Engineer: What is the target, and where on it does the binder sit?

Analyst: It is an anti-sigma factor antagonist from Actinomycetota, possibly one domain of a longer protein. Proteins of this kind free sigma factors by binding the anti-sigma factors that restrain them.

The site has two characters. Its helices offer a mostly nonpolar surface, I56, A57, V85, I88 and V89, with S53, Q81 and the basic K84 among them. Its loops bring acids, E15, D17, D19 and D52, beside L18, F50, P122 and M124.

Engineer: Here are the sequences, each numbered from its first residue. The binder is a minibinder of 83 residues.

Target: MGDGQGPAVLELEGEYDLDTVPEIDRFLRRTLGPLYHQDHLVIDLAGTTFVDSSFIAFLVRLASTLRARKRELLLVRPRGQVRKVFGIVGLANVVPVFETVEAARDSLTGGAVPVIPPAFAPAM

Starting design: SKEAEIQYRELKTEIKDFIPIMKRVAKKLKKQGKKDDEKEAKDLAEELKDILEILKDDFDEAKKKFIKVEEKMKVFYLSLIAQ

A model of the two together, with the target as the first chain:
Amino acid sequence: MGDGQGPAVLELEGEYDLDTVPEIDRFLRRTLGPLYHQDHLVIDLAGTTFVDSSFIAFLVRLASTLRARKRELLLVRPRGQVRKVFGIVGLANVVPVFETVEAARDSLTGGAVPVIPPAFAPAM
Amino acid sequence: SKEAEIQYRELKTEIKDFIPIMKRVAKKLKKQGKKDDEKEAKDLAEELKDILEILKDDFDEAKKKFIKVEEKMKVFYLSLIAQ
Repeated sequence: MGDGQGPAVLELEGEYDLDTVPEIDRFLRRTLGPLYHQDHLVIDLAGTTFVDSSFIAFLVRLASTLRARKRELLLVRPRGQVRKVFGIVGLANVVPVFETVEAARDSLTGGAVPVIPPAFAPAM
Repeated sequence: SKEAEIQYRELKTEIKDFIPIMKRVAKKLKKQGKKDDEKEAKDLAEELKDILEILKDDFDEAKKKFIKVEEKMKVFYLSLIAQ
């Protein structure tokens, strides 16, 4: 349900772990309201340099909460360590991953297929 | 051949990149007091280092071992996520 701007885009910078993941929820509640879970959400990971299992668990739970309301969590530009960890756990099979914010937005209007192939996670 | 050299460099890069990742995971788990999980992350980092040594002399053996360690890393990460 976009209001002329498309879905909100959260840009995450730095490192996210057990201690800092709760700050994401508080930030989203403060900026988008306590019902932010009821709309599409794009998370841009281009500036994210480290994540741990608590961050991944948070993303999976958030994606599930959104899907219960027919909304999508869309991830953009995982790099470095984040890309490798996402590849190991197969996150792209659960939460759509894109190379650009534009591609993520286009997926919501019936455009391109949302799942990015394992090509951003090296084939072994 | 060119293809063999590319595969060698790609495998080497993958192994080398995961070593600091596992060490960083171990450090975070240590601060959380998760001793068994910290040990697993450290053991995975050591397995990767051992594979990097094997890679110097035996690409096929290093690749086989890396595929197994990659599976171990996947199972490990999924267990952490489930906590």

Analyst: Helices 1 and 3 of the binder make the contacts. Everything here comes from computation: the structures are models, and each shift in binding is a prediction, not a measurement. Whether any of these designs really binds is unknown.

Engineer: The starting design is the first reference, then. Take M73L, in helix 3 of the binder.

Analyst: Predicted binding is essentially unchanged, so the reference stays as it is. M73 lies against the target's I88, and L73 does the same. Both side chains are nonpolar and similar in size, which probably explains why the swap is tolerated.

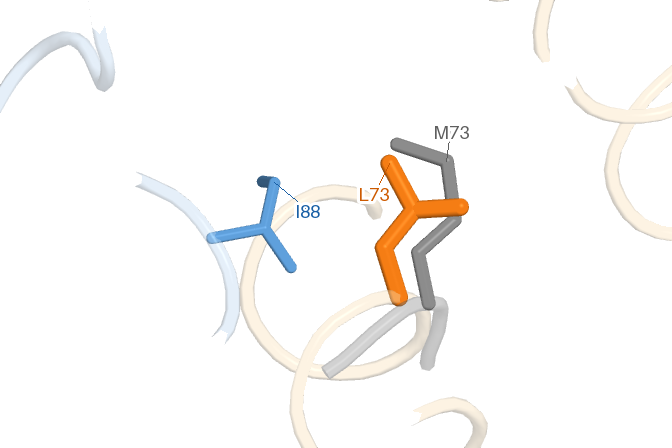
Close-up of M73L, with the old side chain in gray, the new one in orange and the target's I88 in blue. Dashes in these pictures mark polar contacts in a single prediction; some don't hold up in repeat predictions, and the text doesn't count them.

Engineer: Next is E14F, in helix 1, where an acid gives way to an aromatic ring.

Analyst: This one is strongly disfavored by the calculation, and the reference is kept. E14 forms a salt bridge with the target's K84. With F14 the model doesn't settle on a reliable placement, so there are no new contacts to read. A likely reason is that phenylalanine has no charge to offer the lysine.

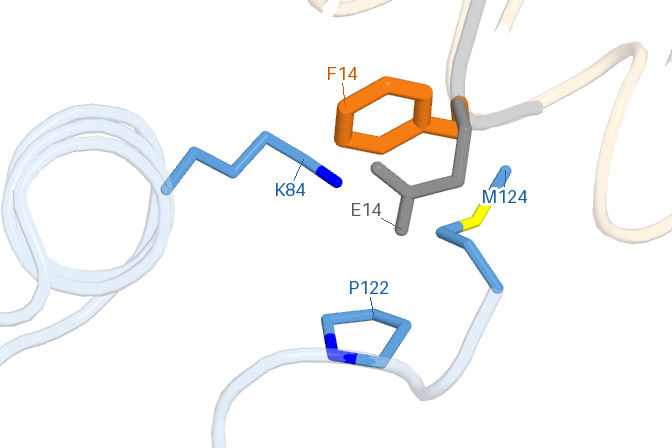
E14F laid onto the reference's pose, with the target's K84, P122 and M124.

Engineer: What about L80F, near the end of helix 3?

Analyst: It is predicted to be very harmful and isn't carried forward. L80 rests on the target's S53. The model can't place the F80 variant with confidence. Perhaps the larger, flat ring fits poorly where leucine sat, but without a dependable pose that remains a guess.

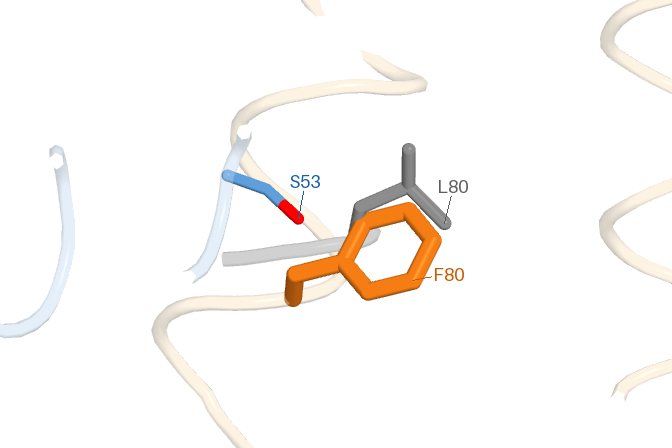
Close-up of L80F beside the target's S53.

Engineer: K28R, in helix 1, keeps the positive charge. Does it matter which basic residue is there?

Analyst: By prediction it does: binding is reduced, and lysine stays. K28 pairs with the target's D17 and also touches F50. R28 keeps both of those contacts and adds a salt bridge with E15. On paper that looks like a gain, so the contacts don't explain the loss. A longer list of contacts isn't always a better interface.

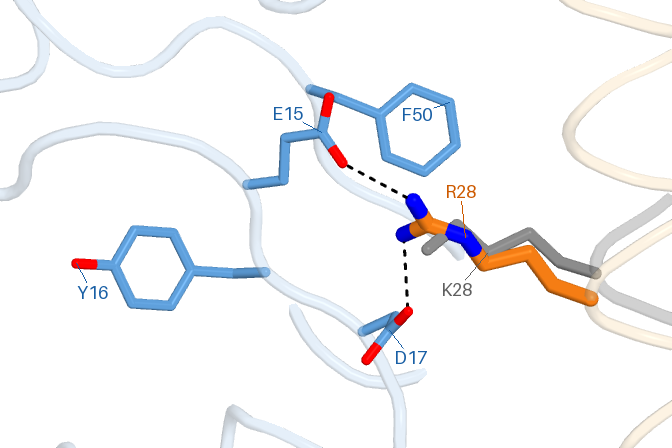
Close-up of K28R with the target's E15, Y16, D17 and F50.

Engineer: And K28F, at the same position?

Analyst: Predicted binding drops sharply, so the reference still has K28. The salt bridge to the target's D17 can't survive, because phenylalanine is uncharged, and no trustworthy placement emerges for the variant. The target's F50 is close by and might have welcomed a ring, but the likely lesson is that the charge next to those acids counts for more.

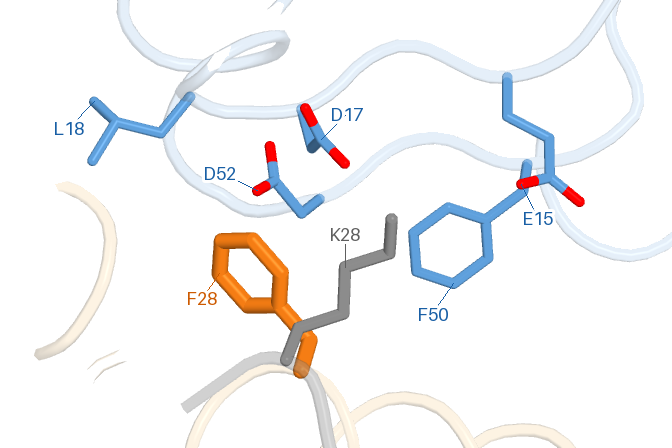
Close-up of K28F with the target's E15, D17, L18, F50 and D52.

Engineer: Now R24H, one helical turn before K28.

Analyst: The substitution is predicted to diminish binding, and R24 is retained. R24 reaches two target residues, pairing with E15 and lying against F50. H24 keeps only the F50 contact. Histidine is shorter than arginine and often neutral, so the lost salt bridge is a reasonable explanation.

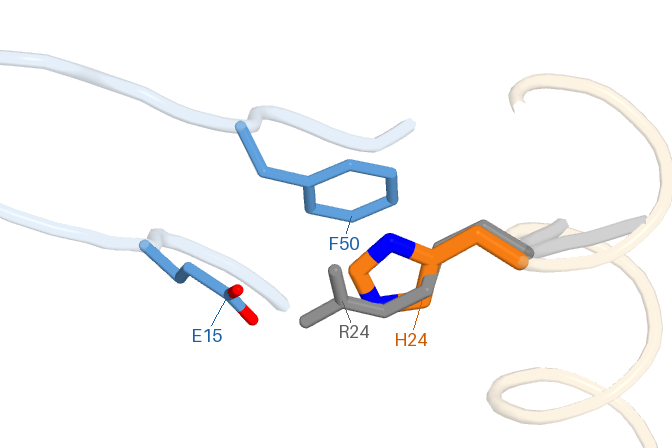
Close-up of R24H with the target's E15 and F50.

Engineer: I21M, also in helix 1, trades one nonpolar side chain for another. What happens?

Analyst: The calculation disfavors it heavily, and I21 stays in the reference. I21 sits against the target's Q81 and K84. M21 still meets Q81 but exchanges K84 for V85. Over in helix 3, Y77 picks up I88 while E70 loses it. These are modest rearrangements, and they don't account for so large a drop.

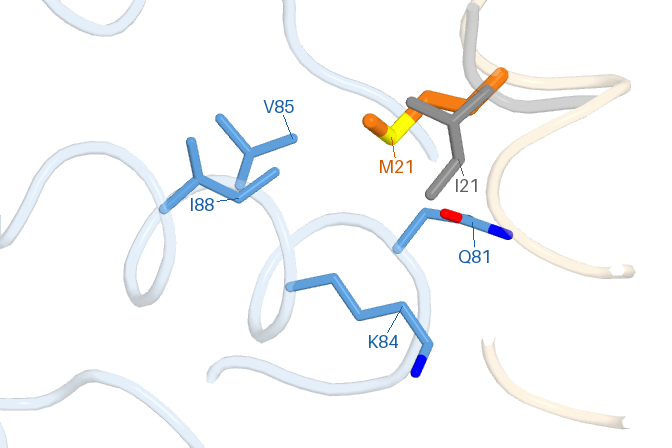
Close-up of I21M with the target's Q81, K84, V85 and I88.

Engineer: Consider E14Q. Glutamine is nearly the same size as glutamate.

Analyst: Even so, predicted binding is greatly reduced, and the reference keeps its glutamate. E14 is the salt-bridge partner of the target's K84, and the model finds no dependable pose with Q14. Since the two side chains are so alike in size, the missing negative charge is the likeliest cause. The same reading suits E14F.

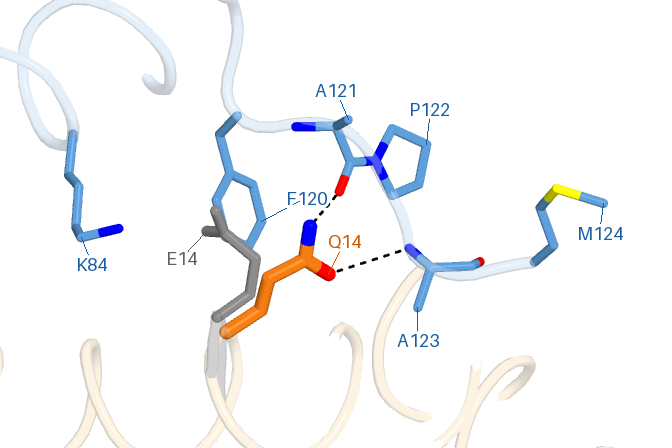
Close-up of E14Q with the target's K84, F120, A121, P122, A123 and M124.

Engineer: What does K28E do, with the charge reversed?

Analyst: It is predicted to be severely harmful, so K28 remains. E28 still touches the target's F50, but where K28 paired with D17, the new acid sits near that aspartate with the same charge. Repulsion between the two is the probable reason.

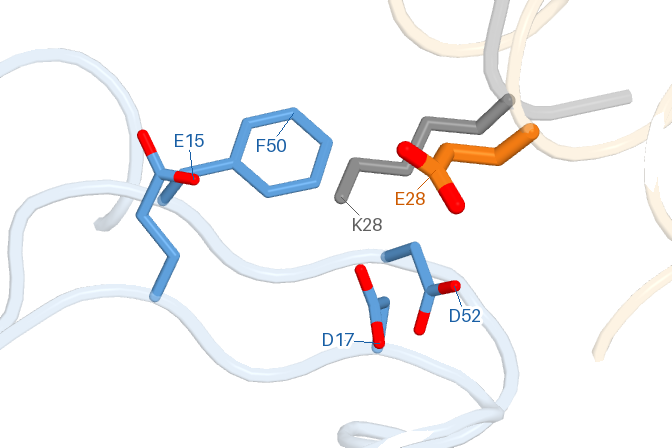
Close-up of K28E with the target's E15, D17, F50 and D52.

Engineer: I21W puts a much larger side chain in the middle of helix 1.

Analyst: Predicted binding barely moves, and the reference is left alone. I21 touches the target's Q81 and K84. W21 spreads over F50, V51, Q81, V82 and V85, but gives up K84, and the binder's D17 no longer lies against that lysine either. The gains and losses may roughly cancel.

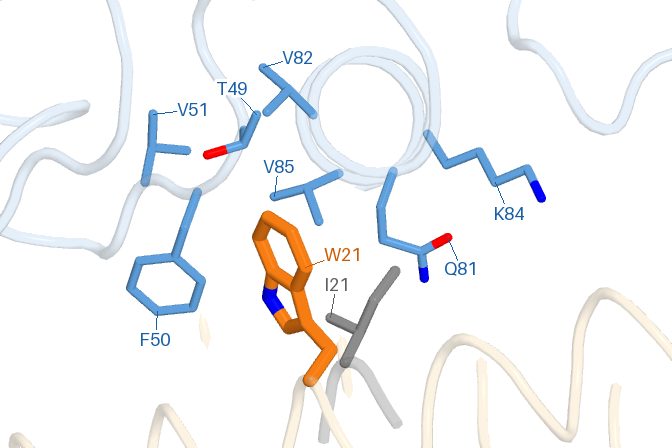
Close-up of I21W with the target's T49, F50, V51, Q81, V82, K84 and V85.

Engineer: Two substitutions come together here: R24E in helix 1 and L80Y in helix 3.

Analyst: The pair is predicted to be very damaging, and neither is kept. R24 pairs with the target's E15 and touches F50, while L80 rests on S53. Neither new side chain gets a reliable placement. R24E would set an acid near the acidic E15, which is a plausible problem, but the design can't show how much of the loss belongs to each substitution.

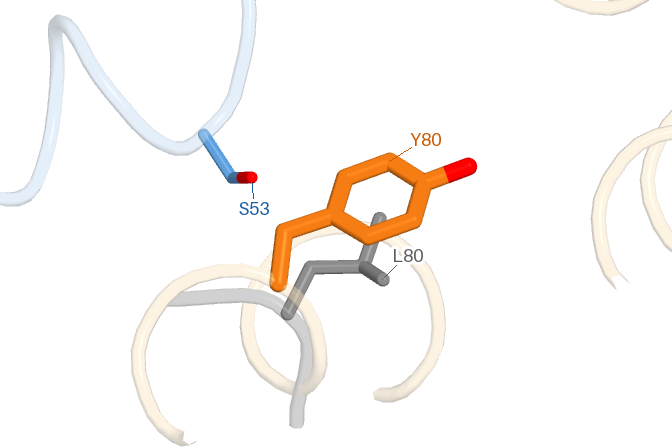
Close-up of L80Y, one of the two substitutions, beside the target's S53.

Engineer: K74Y is next, in helix 3.

Analyst: It is strongly disfavored, so the reference holds on to K74. That lysine lies along the target's I88, using the nonpolar part of its chain. Tyrosine might seem suited to a nonpolar neighbor, yet the model doesn't arrive at a believable pose for Y74. The one known contact is too little to explain the result.

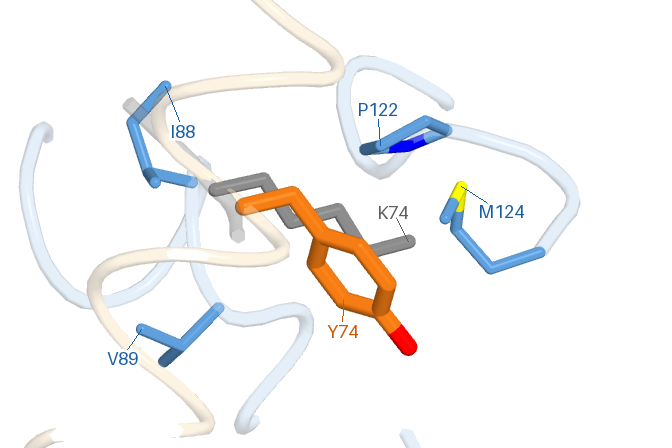
Close-up of K74Y with the target's I88, V89, P122 and M124.

Engineer: F18A, in helix 1, cuts an aromatic side chain down to a methyl group.

Analyst: Predicted binding falls steeply, and F18 stays. Its ring covers the target's K84 and I88. The model has no secure pose for the A18 variant. Alanine is too small to cover the same surface, so lost bulk is the natural inference.

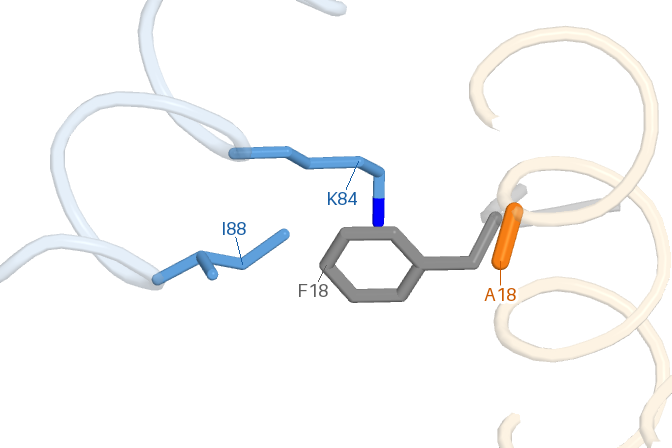
Close-up of F18A with the target's K84 and I88.

Engineer: What about Q32Y, toward the end of helix 1?

Analyst: Predicted binding is improved, and Q32Y is carried into a new reference. Q32 only touches the target's L18. Y32 keeps that contact and adds a hydrogen bond from its side chain to the backbone of L18. A side chain both aromatic and polar plausibly suits this spot.

Other contacts shift as well. The binder's K31 now pairs with the target's D19, Y77 reaches I88 and I81 reaches V89, while E70 is left with only a slight contact to I88. Some of the gain may come from these.

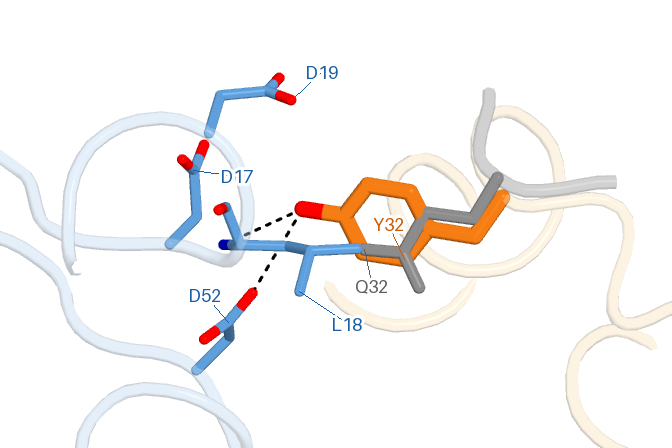
Close-up of Q32Y with the target's D17, L18, D19 and D52.

Engineer: On that new reference, K31F in helix 1 and E70D in helix 3 are made together.

Analyst: The combination is predicted to cut binding severely, and the reference is unchanged. K31 has its salt bridge with the target's D19, which phenylalanine can't form. E70 has little contact with I88 to begin with, and aspartate is shorter still. Neither replacement is placed with confidence. Losing the K31 charge is a plausible cause, but the two effects aren't separated.

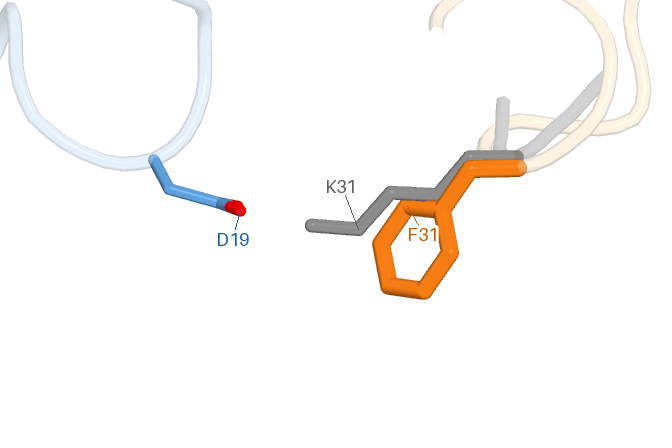
Close-up of K31F, one of the two substitutions, beside the target's D19.

Engineer: Then E70M, which replaces the acid in helix 3 with a nonpolar side chain.

Analyst: This is favored by the calculation, and M70 joins the reference. Where E70 made only that slight contact with the target's I88, M70 sits firmly against it. A flexible nonpolar side chain probably suits isoleucine better than a charged one does.

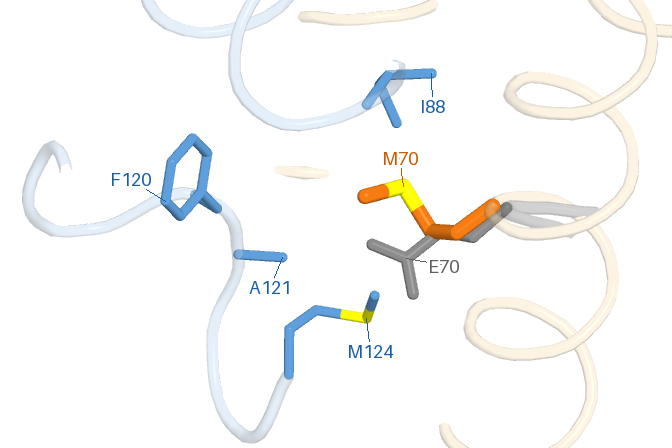
Close-up of E70M with the target's I88, F120, A121 and M124.

Engineer: Another pair, both in helix 1: E14D and F18W.

Analyst: Together they are predicted to boost binding, and both enter the reference. The contacts themselves look the same: D14 keeps the salt bridge with the target's K84, and W18 still covers K84 and I88. The larger aromatic surface of tryptophan may help, but nothing here tests either substitution alone, so the credit stays shared.

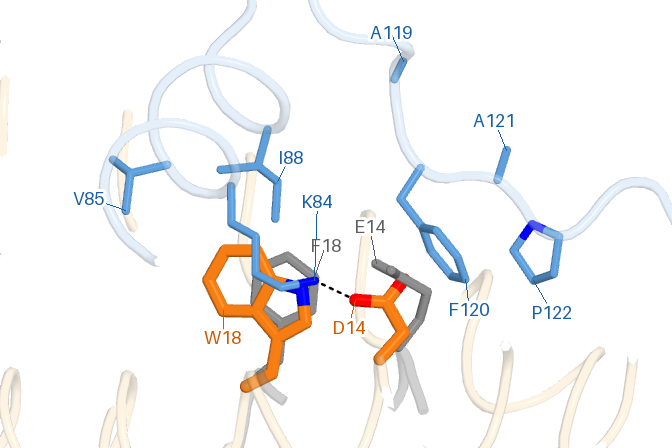
Close-up of F18W and E14D with the target's K84, V85, I88, A119, F120, A121 and P122.

Engineer: Does I21W fare any differently on this updated reference?

Analyst: No, it is again predicted to be close to neutral, and I21 is kept. W21 trades the target's K84 for F50, V51, V82 and V85 while holding on to Q81. Around it, the binder's W18 gains Q81, V25 gains F50 and L78 gains V89, but D17 loses its packing against K84 and Y77 loses I88. As before, gains and losses may offset each other.

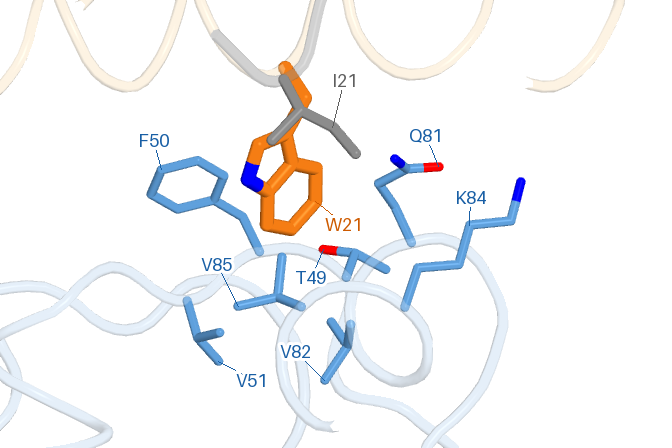
Close-up of I21W on the updated reference, with the target's T49, F50, V51, Q81, V82, K84 and V85.

Engineer: So which design stands as the overall best?

Analyst: The one carrying Q32Y, E70M, E14D and F18W. Its predicted binding is far better than the starting design's, and its modelled interface is confident.

Final design: SKEAEIQYRELKTDIKDWIPIMKRVAKKLKKYGKKDDEKEAKDLAEELKDILEILKDDFDEAKKKFIKVMEKMKVFYLSLIAQ

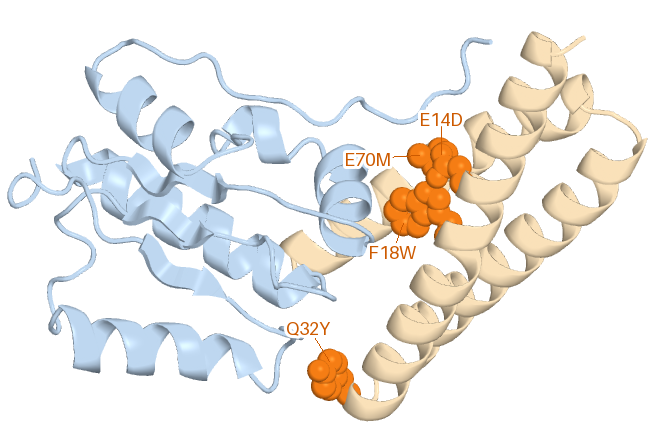
The whole final complex, target in pale blue and binder in pale orange, with the side chains that differ from the start as orange spheres.

Engineer: What does this target want from a binder?

Analyst: The predictions favor matching charge to charge along helix 1. Position 14 needs an acid facing the target's K84: glutamate and aspartate both appear in favored designs, while glutamine and phenylalanine fare badly. D17 also pairs with K84, though it was never varied. Farther along, basic residues face the acidic loops, with R24 toward E15, K28 toward D17 and K31 toward D19. At 28, lysine is preferred even to arginine, and an acid or a plain ring is much worse. The evidence at 31 is weaker, since its only substitution came with another.

Between those charges, position 18 wants a large aromatic side chain over K84 and I88. Alanine is far too small, and tryptophan appears in the best design, though it arrived together with E14D. Position 32 favors tyrosine, which can both touch L18 and hydrogen-bond to its backbone. Position 21 accepts isoleucine or tryptophan but not methionine, so size alone is no guide there.

Helix 3 supplies the nonpolar side. Methionine at 70 is favored against I88, and 73 takes methionine or leucine. Y77 and I81 cover more of the nonpolar surface in the model, but neither was varied. Leucine at 80 should stay, since phenylalanine is much worse and tyrosine fails in a pair. Lysine at 74 is also best left alone, although the reason is unclear.

What to avoid, then, is removing the acid that faces K84, placing acids or uncharged rings where lysine meets D17, shrinking the aromatic at 18, and assuming that extra contacts mean stronger predicted binding. K28R and I21W both add contacts, and neither brings a predicted gain.